Mutating a minibinder against a bacterial phosphohydrolase

The surface that this minibinder covers on its target, a bacterial phosphohydrolase, is formed by neighboring helices and a short stretch of loop. It presents a mixture of aromatic, aliphatic, polar and charged side chains.

The target sequence is: MSSQIKDFPTVHDAYKFLRQLGASSKLIRHVTLVGEAADLLIAKLHQLSVSFNEDFVRLGVAFHDAGKILYPEELTAKGNNHELAGEELLIAHGVEPSLARCCRSHAQWEAMECSFEELLVALADTLWKGKRISQLETMVIERILGLCKRDYWELFVEMDSCFEAIASEGDLKLSRS

The starting binder, a helical protein of 71 residues, is: GVSEALLDAVLRFKNRFAPENSGAGASPENRRIAAYFSSLSDEELREFIREAREKGKFNNMQDLQRAVAAM

In silico complex, binder last:
């Protein structure tokens, strides 16, 4: 039995928790917009009948930038101090360690062994920025292929269209954050 | 079909990683693949697709990458 692990029945509970830790309204708005990108990915996966832990994805997206409570300048400027700091902050306040790990894995997915859900968090964050990273996208497509019966190239074309739709909308969302 | 999806994928790849679109962030491998397909005439591209259909080649991204690396 682990010590007191906090439960987050909805993403709204995660946002409330982050505000209690000192998250600015700008940070909450930021992760809410990344969550919109994640919801589009989740909808596509439902359409493909892919089974996965969608609650983990939603909460992982909500929590992935928690370290920007401690490094608020990194919300608008380059930096990676928020990655480890966010993970440590969340664990210290009772967030389940695998969920808190999204603070590192969303940025360091290439150097870590990631779950499918962690790759989806990373992907939502990159697509939200209008960014297309073919290595990450290929990793996600290959995981989907292992979970459904599809021709590789048909799946690739369908997912490429999905990613482009999200990424093209991401420039507008970034200007609102 | 599979042939249509592969052709669509190749055209998307060419467009995404064309020199004017890809910038410094594209991997050397993706640039080589895009350059290869950009060097093909329409007839050569149709032959590529026909060969893939007839011989079961290029069933995934790694097959495509390996084929271009062997050029």
């Amino acid at each position: 039995m682990s010590s007191q692990i906090k439960d987050f029945p909805t993403v709204h509970d995660a946002y409330k928790f982050l505000r209690q830790l000192g998250a600015s309204s700008k940070l909450i708005r930021h992760v809410t917009l990344v969550g919109e990108a994640a919801d589009l990915l989740i909808a596509k996966l439902h359409q493909l009948s892919v089974s996965f832990n969608e609650d983990f994805v939603r909460l992982g997206v909500a929590f992935h930038d928690a370290g920007k409570i401690l490094y608020p300048e990194e919300l608008t400027a380059k930096g990676n101090n928020h990655e480890l700091a966010g993970e440590e902050l969340l664990i210290a306040h009772g967030v389940e360690p695998s969920l808190a790990r999204c603070c590192r894995s969303h940025a360091q997915w290439e150097a870590m062994e990631c779950s499918f859900e962690e790759l989806l968090v990373a992907l939502a964050d990159t697509l939200w920025k209008g960014k297309r990273i073919s290595q990450l996208e290929t990793m996600v497509i290959e995981r989907i292929l292992g979970l459904c019966k599809r021709d590789y190239w048909e799946l690739f074309v369908e997912m490429d269209s999905c990613f482009e739709a999200i990424a093209s909308e991401g420039d507008l969302k970034l200007s609102r954050s | 079909g599979v042939s249509e999806a592969l052709l669509d994928a190749v055209l998307r790849f060419k467009n995404r990683f064309a020199p004017e679109n890809s910038g410094a962030g594209a991997s050397p491998e993706n640039r080589r693949i895009a350059a290869y397909f950009s060097s093909l005439s329409d007839e050569e591209l149709r032959e590529f697709i026909r060969e893939a259909r007839e011989k079961g080649k290029f069933n995934n991204m790694q097959d495509l990458q390996r084929a271009v690396a062997a050029m």

At the outset, helices 1 and 4 of the binder lie against target Y152, W153, F156 and V157, while binder R12 and R16 form salt bridges with target D160 and E137, respectively. All mutations are in the binder, and every residue numbered above 100 belongs to the target. Each mutant is made from the running best and compared with it. However reasonable they look, the structures and binding outcomes are computed predictions, not measurements.

The first mutant, A5E+K14M+Q62R, is disfavored by the calculation. In helix 1, A5 rests against target W153 and E154, whereas the glutamate only grazes V157, and binder A9 also loses contact with W153. In helix 4, R62 replaces a hydrogen bond to target E142 with a salt bridge and reaches T138. Position 14 stays off the interface. The new charge pair may not make up for poorer coverage of the tryptophan, although the mutations cannot be judged separately. The starting design is kept.

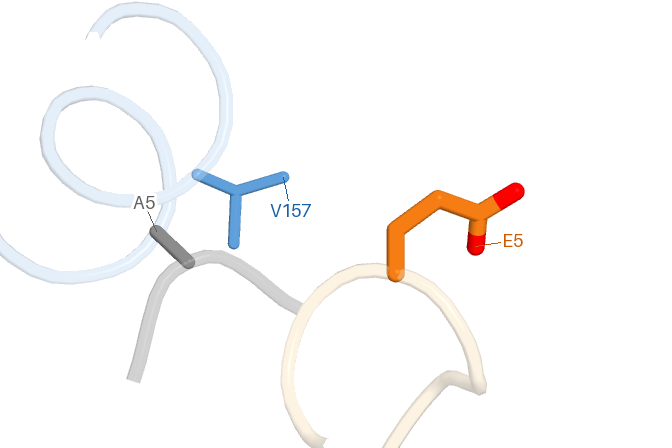
Binder A5E near target V157, with the old side chain in gray, the new one in orange and the target in blue. Only one of the repeated predictions is pictured each time, with dashes for its possible hydrogen bonds; a bond that most other predictions lack is treated as absent in the text.

The calculation strongly disfavors R16E+F58V+M61Y, which has no reliable placement on the target. In the running best, R16 of helix 1 pairs with target E137 and hydrogen bonds to the backbone of R132. The backbone of loop residue F58 hydrogen bonds to target W153, and M61 of helix 4 nestles among Y152, W153 and F156. Glutamate could repel E137, and a rigid tyrosine may fit poorly where a flexible methionine sits.

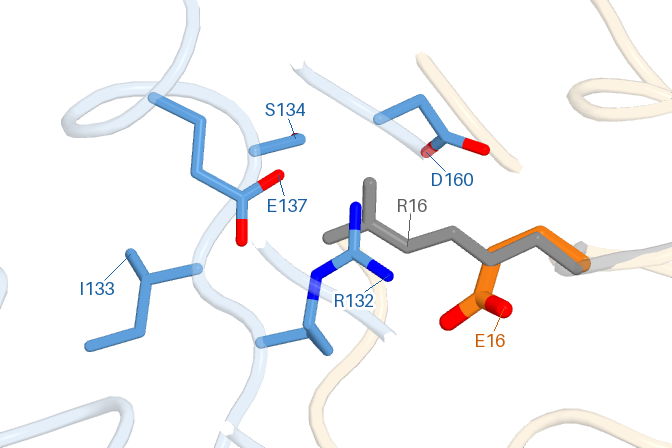
Binder R16E shown with target R132, S134, E137 and D160.

N59A, in the loop before helix 4, is strongly disfavored, and the complex becomes uncertain. N59 only brushes target Y152 and W153, so its contacts do not explain the size of the effect. Asparagine can support turns that suit alanine less well, and here it may shape the loop that positions binder F58 and M61.

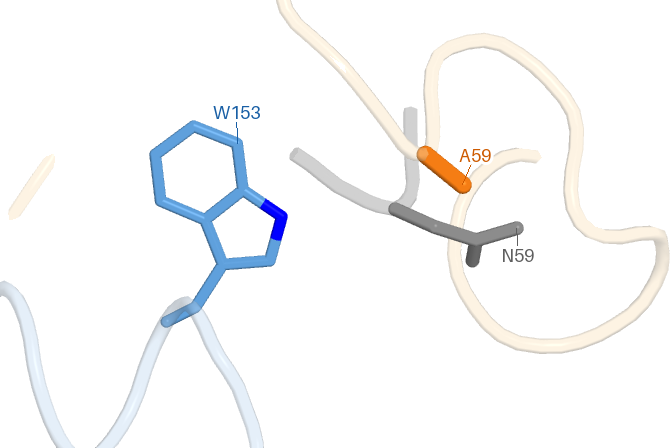
Binder N59A beside target W153.

The mutant G1S+A9I+R16A is strongly disfavored by the calculation and has no well-defined binding mode. The terminal G1 is only at the fringe of target E154, but A9 in helix 1 sits against W153 and F156, where a branched isoleucine may be too bulky. Alanine at position 16 can supply neither the salt bridge nor the side-chain hydrogen bond of arginine. Either change could account for the result.

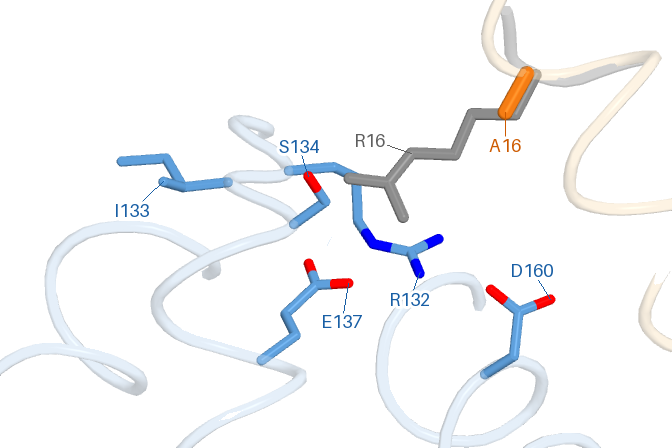
Binder R16A shown with target R132, S134, E137 and D160.

N15R, in helix 1, is favored by the calculation and becomes the running best. Neither side chain makes a lasting contact with the target, so the interface offers no direct explanation. Arginine has a higher helix propensity than asparagine and may steady helix 1, or its charge may complement the acidic target surface from a distance.

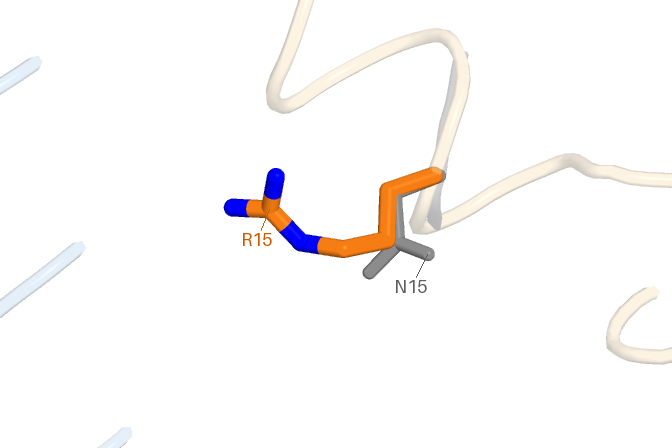
Binder N15R, with no target residue near enough to be drawn.

On this new background, D8Q+R31L+A69K is strongly disfavored, and the binder cannot be placed with confidence. Of the original residues, only D8 in helix 1 meets the target, at V157. R31 in helix 2 and A69 in helix 4 lie outside the interface, so an effect on the binder's own fold is as possible as a direct one.

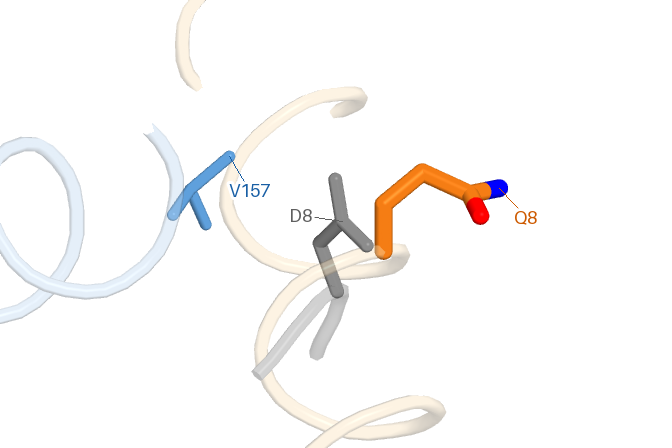
Binder D8Q beside target V157.

The calculation strongly disfavors A24S+R46L. Position 24 is in the loop after helix 1 and position 46 is in helix 3, and neither engages the target consistently before or after mutation. The contacts leave this result unexplained, and the N15R design remains the running best.

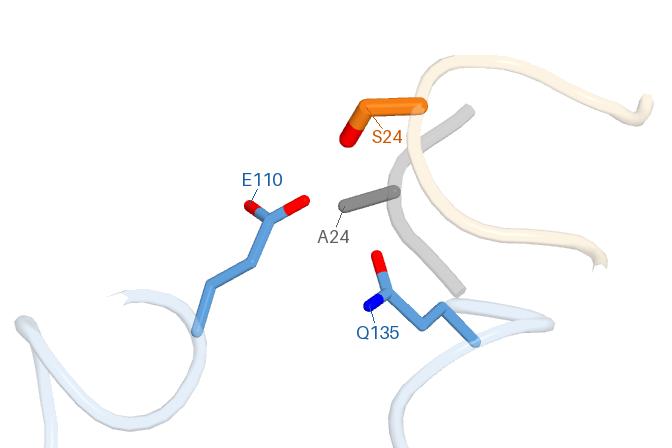
Binder A24S shown with target E110 and Q135.

G1A+L6M is favored, and both mutations are carried forward. Residue 1 still only skims target E154, and methionine lies against W153 from helix 1 as leucine does. Elsewhere, the hydrogen bond from binder N30 to target S134 disappears, which suggests that it is dispensable. The more flexible methionine may adapt well to the indole ring, but its contribution cannot be separated from that of G1A.

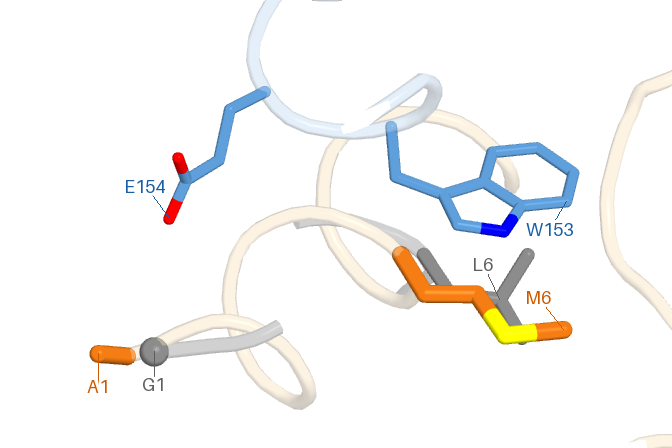
Binder L6M and G1A near target W153 and E154.

The next mutant, M6L+A26S+R31L, is strongly disfavored by the calculation, with no dependable model of the complex. M6 contacts target W153, whereas loop residue A26 and helix 2 residue R31 are off the interface. Because earlier designs dock with leucine at position 6, suspicion falls on the other mutations. R31L has now appeared in two strongly disfavored mutants, though in neither by itself.

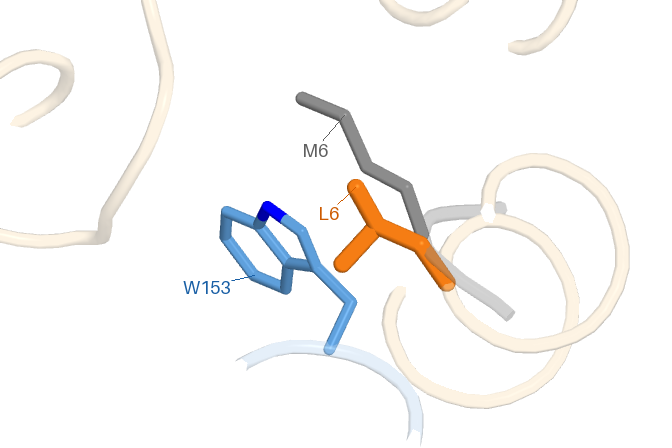
Binder M6L beside target W153.

For M6L+R16M+M61E, the calculation is strongly unfavorable and settles on no clear arrangement. Besides restoring leucine next to target W153, this mutant removes the positive charge that pairs with E137. It also puts a carboxylate in place of M61, which lies among the target's aromatic rings and hydrogen bonds through its backbone to Y152. Losing a charge pair and burying an unpaired charge are both likely to be costly.

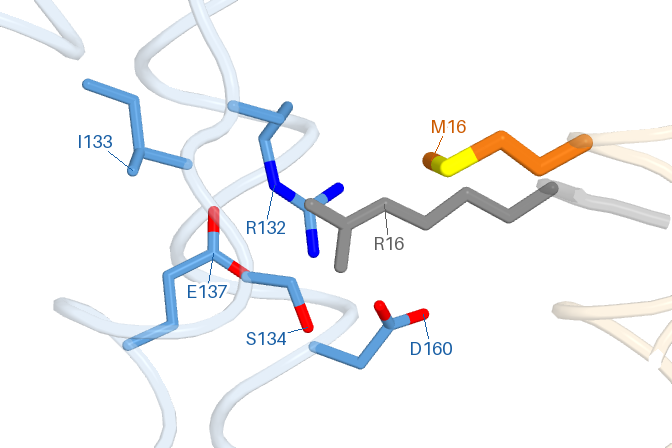
Binder R16M shown with target R132, S134, E137 and D160.

M6L+Y36F is strongly disfavored, and its position on the target is uncertain. The leucine has already been accommodated against target W153, and Y36 in helix 2 has no persistent target contact. Phenylalanine lacks only the tyrosine hydroxyl, which might have a role within the binder, but the interface contacts do not account for the outcome.

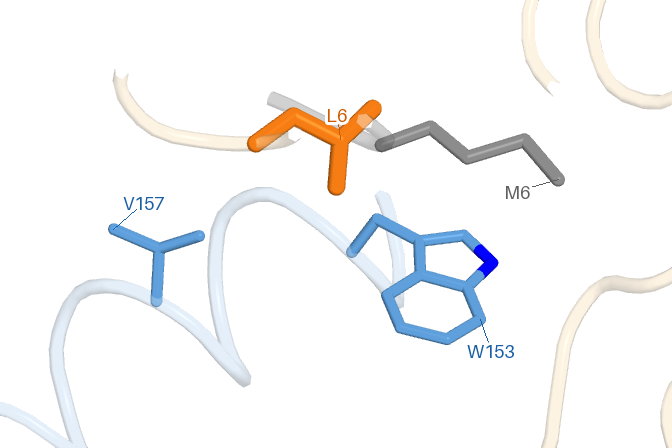
Binder M6L near target W153 and V157.

A69K alone is neither favored nor disfavored by the calculation, so the running best is unchanged. This position near the end of helix 4 stays clear of the target with either side chain. The result suggests that A69K is not the main liability in the earlier D8Q+R31L+A69K mutant.

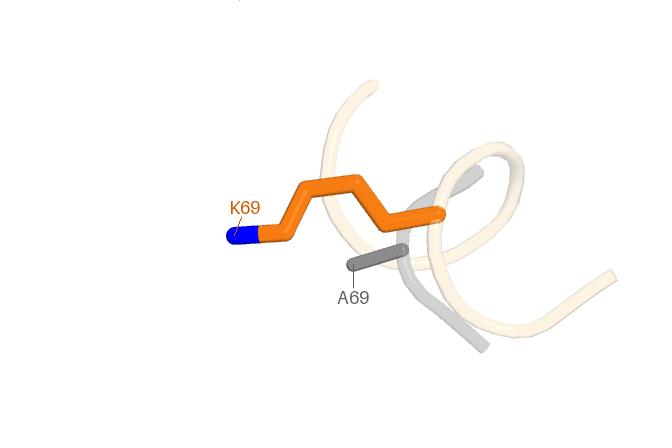
Binder A69K, with no target residue near enough to be drawn.

The calculation strongly disfavors D8G+N60Y+Q62E and finds no convincing placement for it. In the running best, D8 meets target V157, loop residue N60 leans on Y152, and Q62 lightly touches T138, E142 and Y152. Glycine could loosen helix 1, tyrosine could crowd Y152, and glutamate would bring a negative charge near E142. Any of these might contribute.

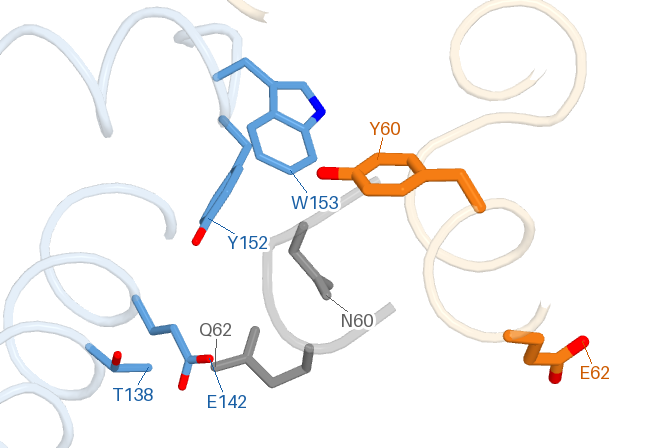
Binder N60Y and Q62E shown with target T138, E142, Y152 and W153.

The calculation strongly favors K14F+P28E+R53L, which becomes the running best. Positions 14 in helix 1 and 28 in helix 2 have no regular target contact in either form, and position 53 in helix 3 gives up a glancing contact with target W153. The binder as a whole shifts, however. Its M6 now reaches target V157, A9 reaches D160 and V10 reaches W153, while A5 and D8 leave the interface. The mutations seem to act indirectly, perhaps by changing how the binder's helices fit together, and none can be credited alone.

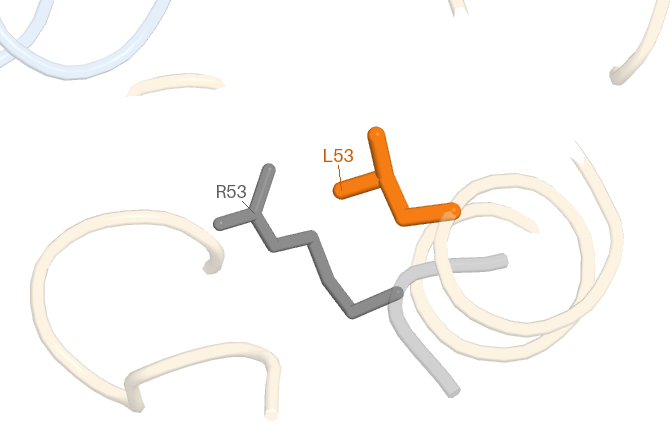
Binder R53L, with no target residue near enough to be drawn.

A5E+M6L+D8Q comes out about level with this design and is not retained. E5 reaches target V157, which A5 does not, and leucine preserves the contacts of methionine with W153 and V157. Position 8 remains off the interface, and binder V10 loses contact with target F156. Small gains and losses along helix 1 may cancel.

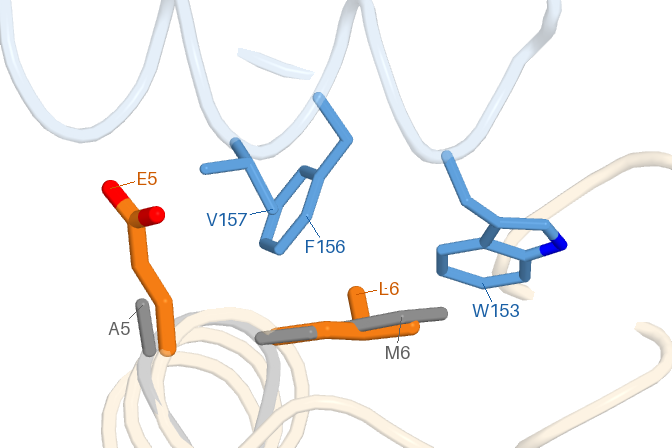
Binder M6L and A5E near target W153, F156 and V157.

The mutant A9E+F17L+E20D, all within helix 1, is strongly disfavored and lacks a reliable bound position. A9 fits against target F156 and D160, so glutamate would add bulk and place like charges together. F17 only grazes target S134, but E20 lies along I133 and S134, hydrogen bonding to the S134 side chain and to the backbone of S134 and Q135. Aspartate keeps the charge but is one methylene shorter and may not reach these partners.

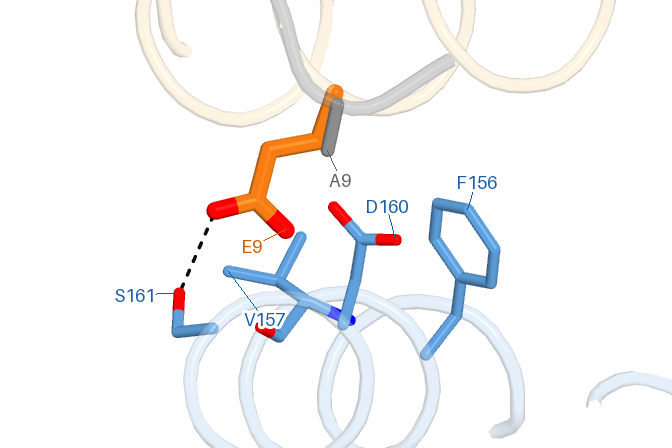
Binder A9E shown with target F156, V157, D160 and S161.

F17Y+N59F+M61V+L64R is strongly disfavored by the calculation, which leaves the complex poorly defined. F17 and N59 make only marginal contacts, with target S134 and Y152, although N59 has already proved sensitive to mutation. In helix 4, M61 covers target W153 and F156, and L64 also rests on W153. Valine is shorter than methionine and less suited to a helix, and arginine adds charge to a nonpolar contact, so either could disrupt this cluster.

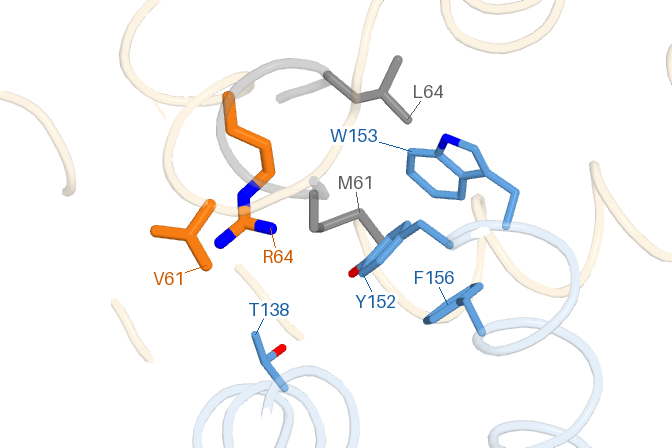
Binder M61V and L64R shown with target T138, Y152, W153 and F156.

A5E+M6L+P19A+A24S is favored by the calculation and is carried forward. As before, E5 gains a contact with target V157, and L6 keeps those with W153 and V157. Positions 19 and 24 remain outside the interface. Since A5E+M6L gives no net gain alongside D8Q, the difference lies in adding P19A and A24S or in keeping D8. Replacing a proline near the end of helix 1 could make the helix more regular beside E20, but no mutant isolates that change.

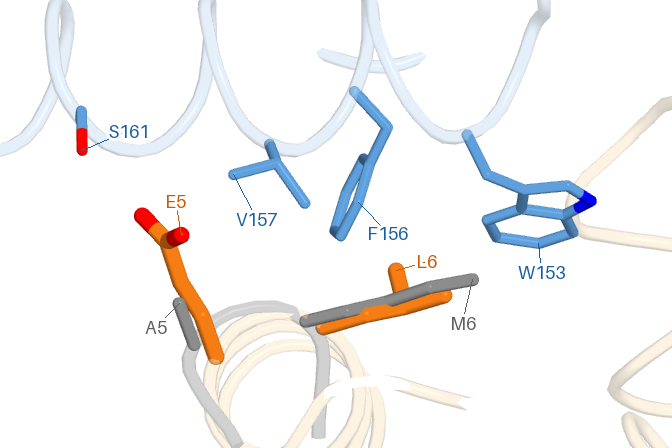
Binder M6L and A5E near target W153, F156, V157 and S161.

This last mutant is the best design overall. It is strongly favored over the start, and its interface is predicted with confidence. It carries G1A+A5E+K14F+N15R+P19A+A24S+P28E+R53L, with position 6 returned to leucine.

Its sequence is: AVSEELLDAVLRFFRRFAAENSGSGASEENRRIAAYFSSLSDEELREFIREALEKGKFNNMQDLQRAVAAM

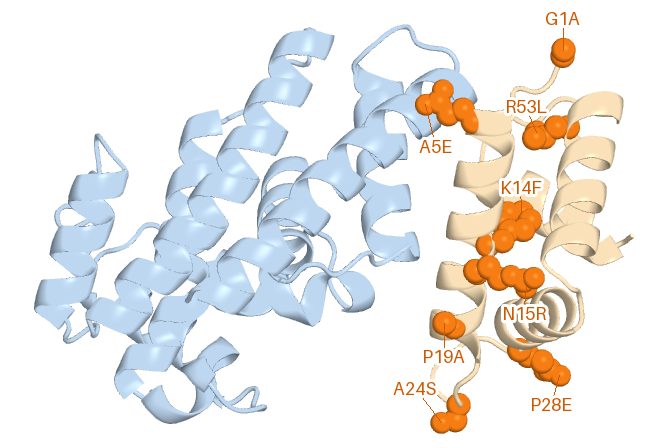
The whole final complex, with the target in pale blue, the binder in pale orange and side chains that differ from the start as orange spheres.

Against this target, the predictions favor nonpolar coverage of W153, F156 and V157. In the final model, binder L6, V10, M61 and L64 surround W153, joined now by L53, while the backbone of F58 hydrogen bonds to it. Binder A9, V10, F13 and M61 cover F156, and E5 and L6 meet V157. Position 6 accepts leucine or methionine. The favored designs all keep a small residue at position 9, a flexible nonpolar one at 61 and an aliphatic one at 64.

Beside this patch, the predictions favor long polar side chains. Binder R12 and R16 both form salt bridges with target D160 in the final model, and E20 hydrogen bonds to target S134. The changes to avoid are loss of the positive charge at position 16, bulk or charge at 9, a shorter side chain at 20, and charge at 61 or 64, although each of these warnings rests on combined mutations. Only the case for keeping N59 comes from a single substitution. Most of the retained mutations have little or no contact with the target, so the predictions also appear to favor preserving the central contacts while adjusting the helices that present them.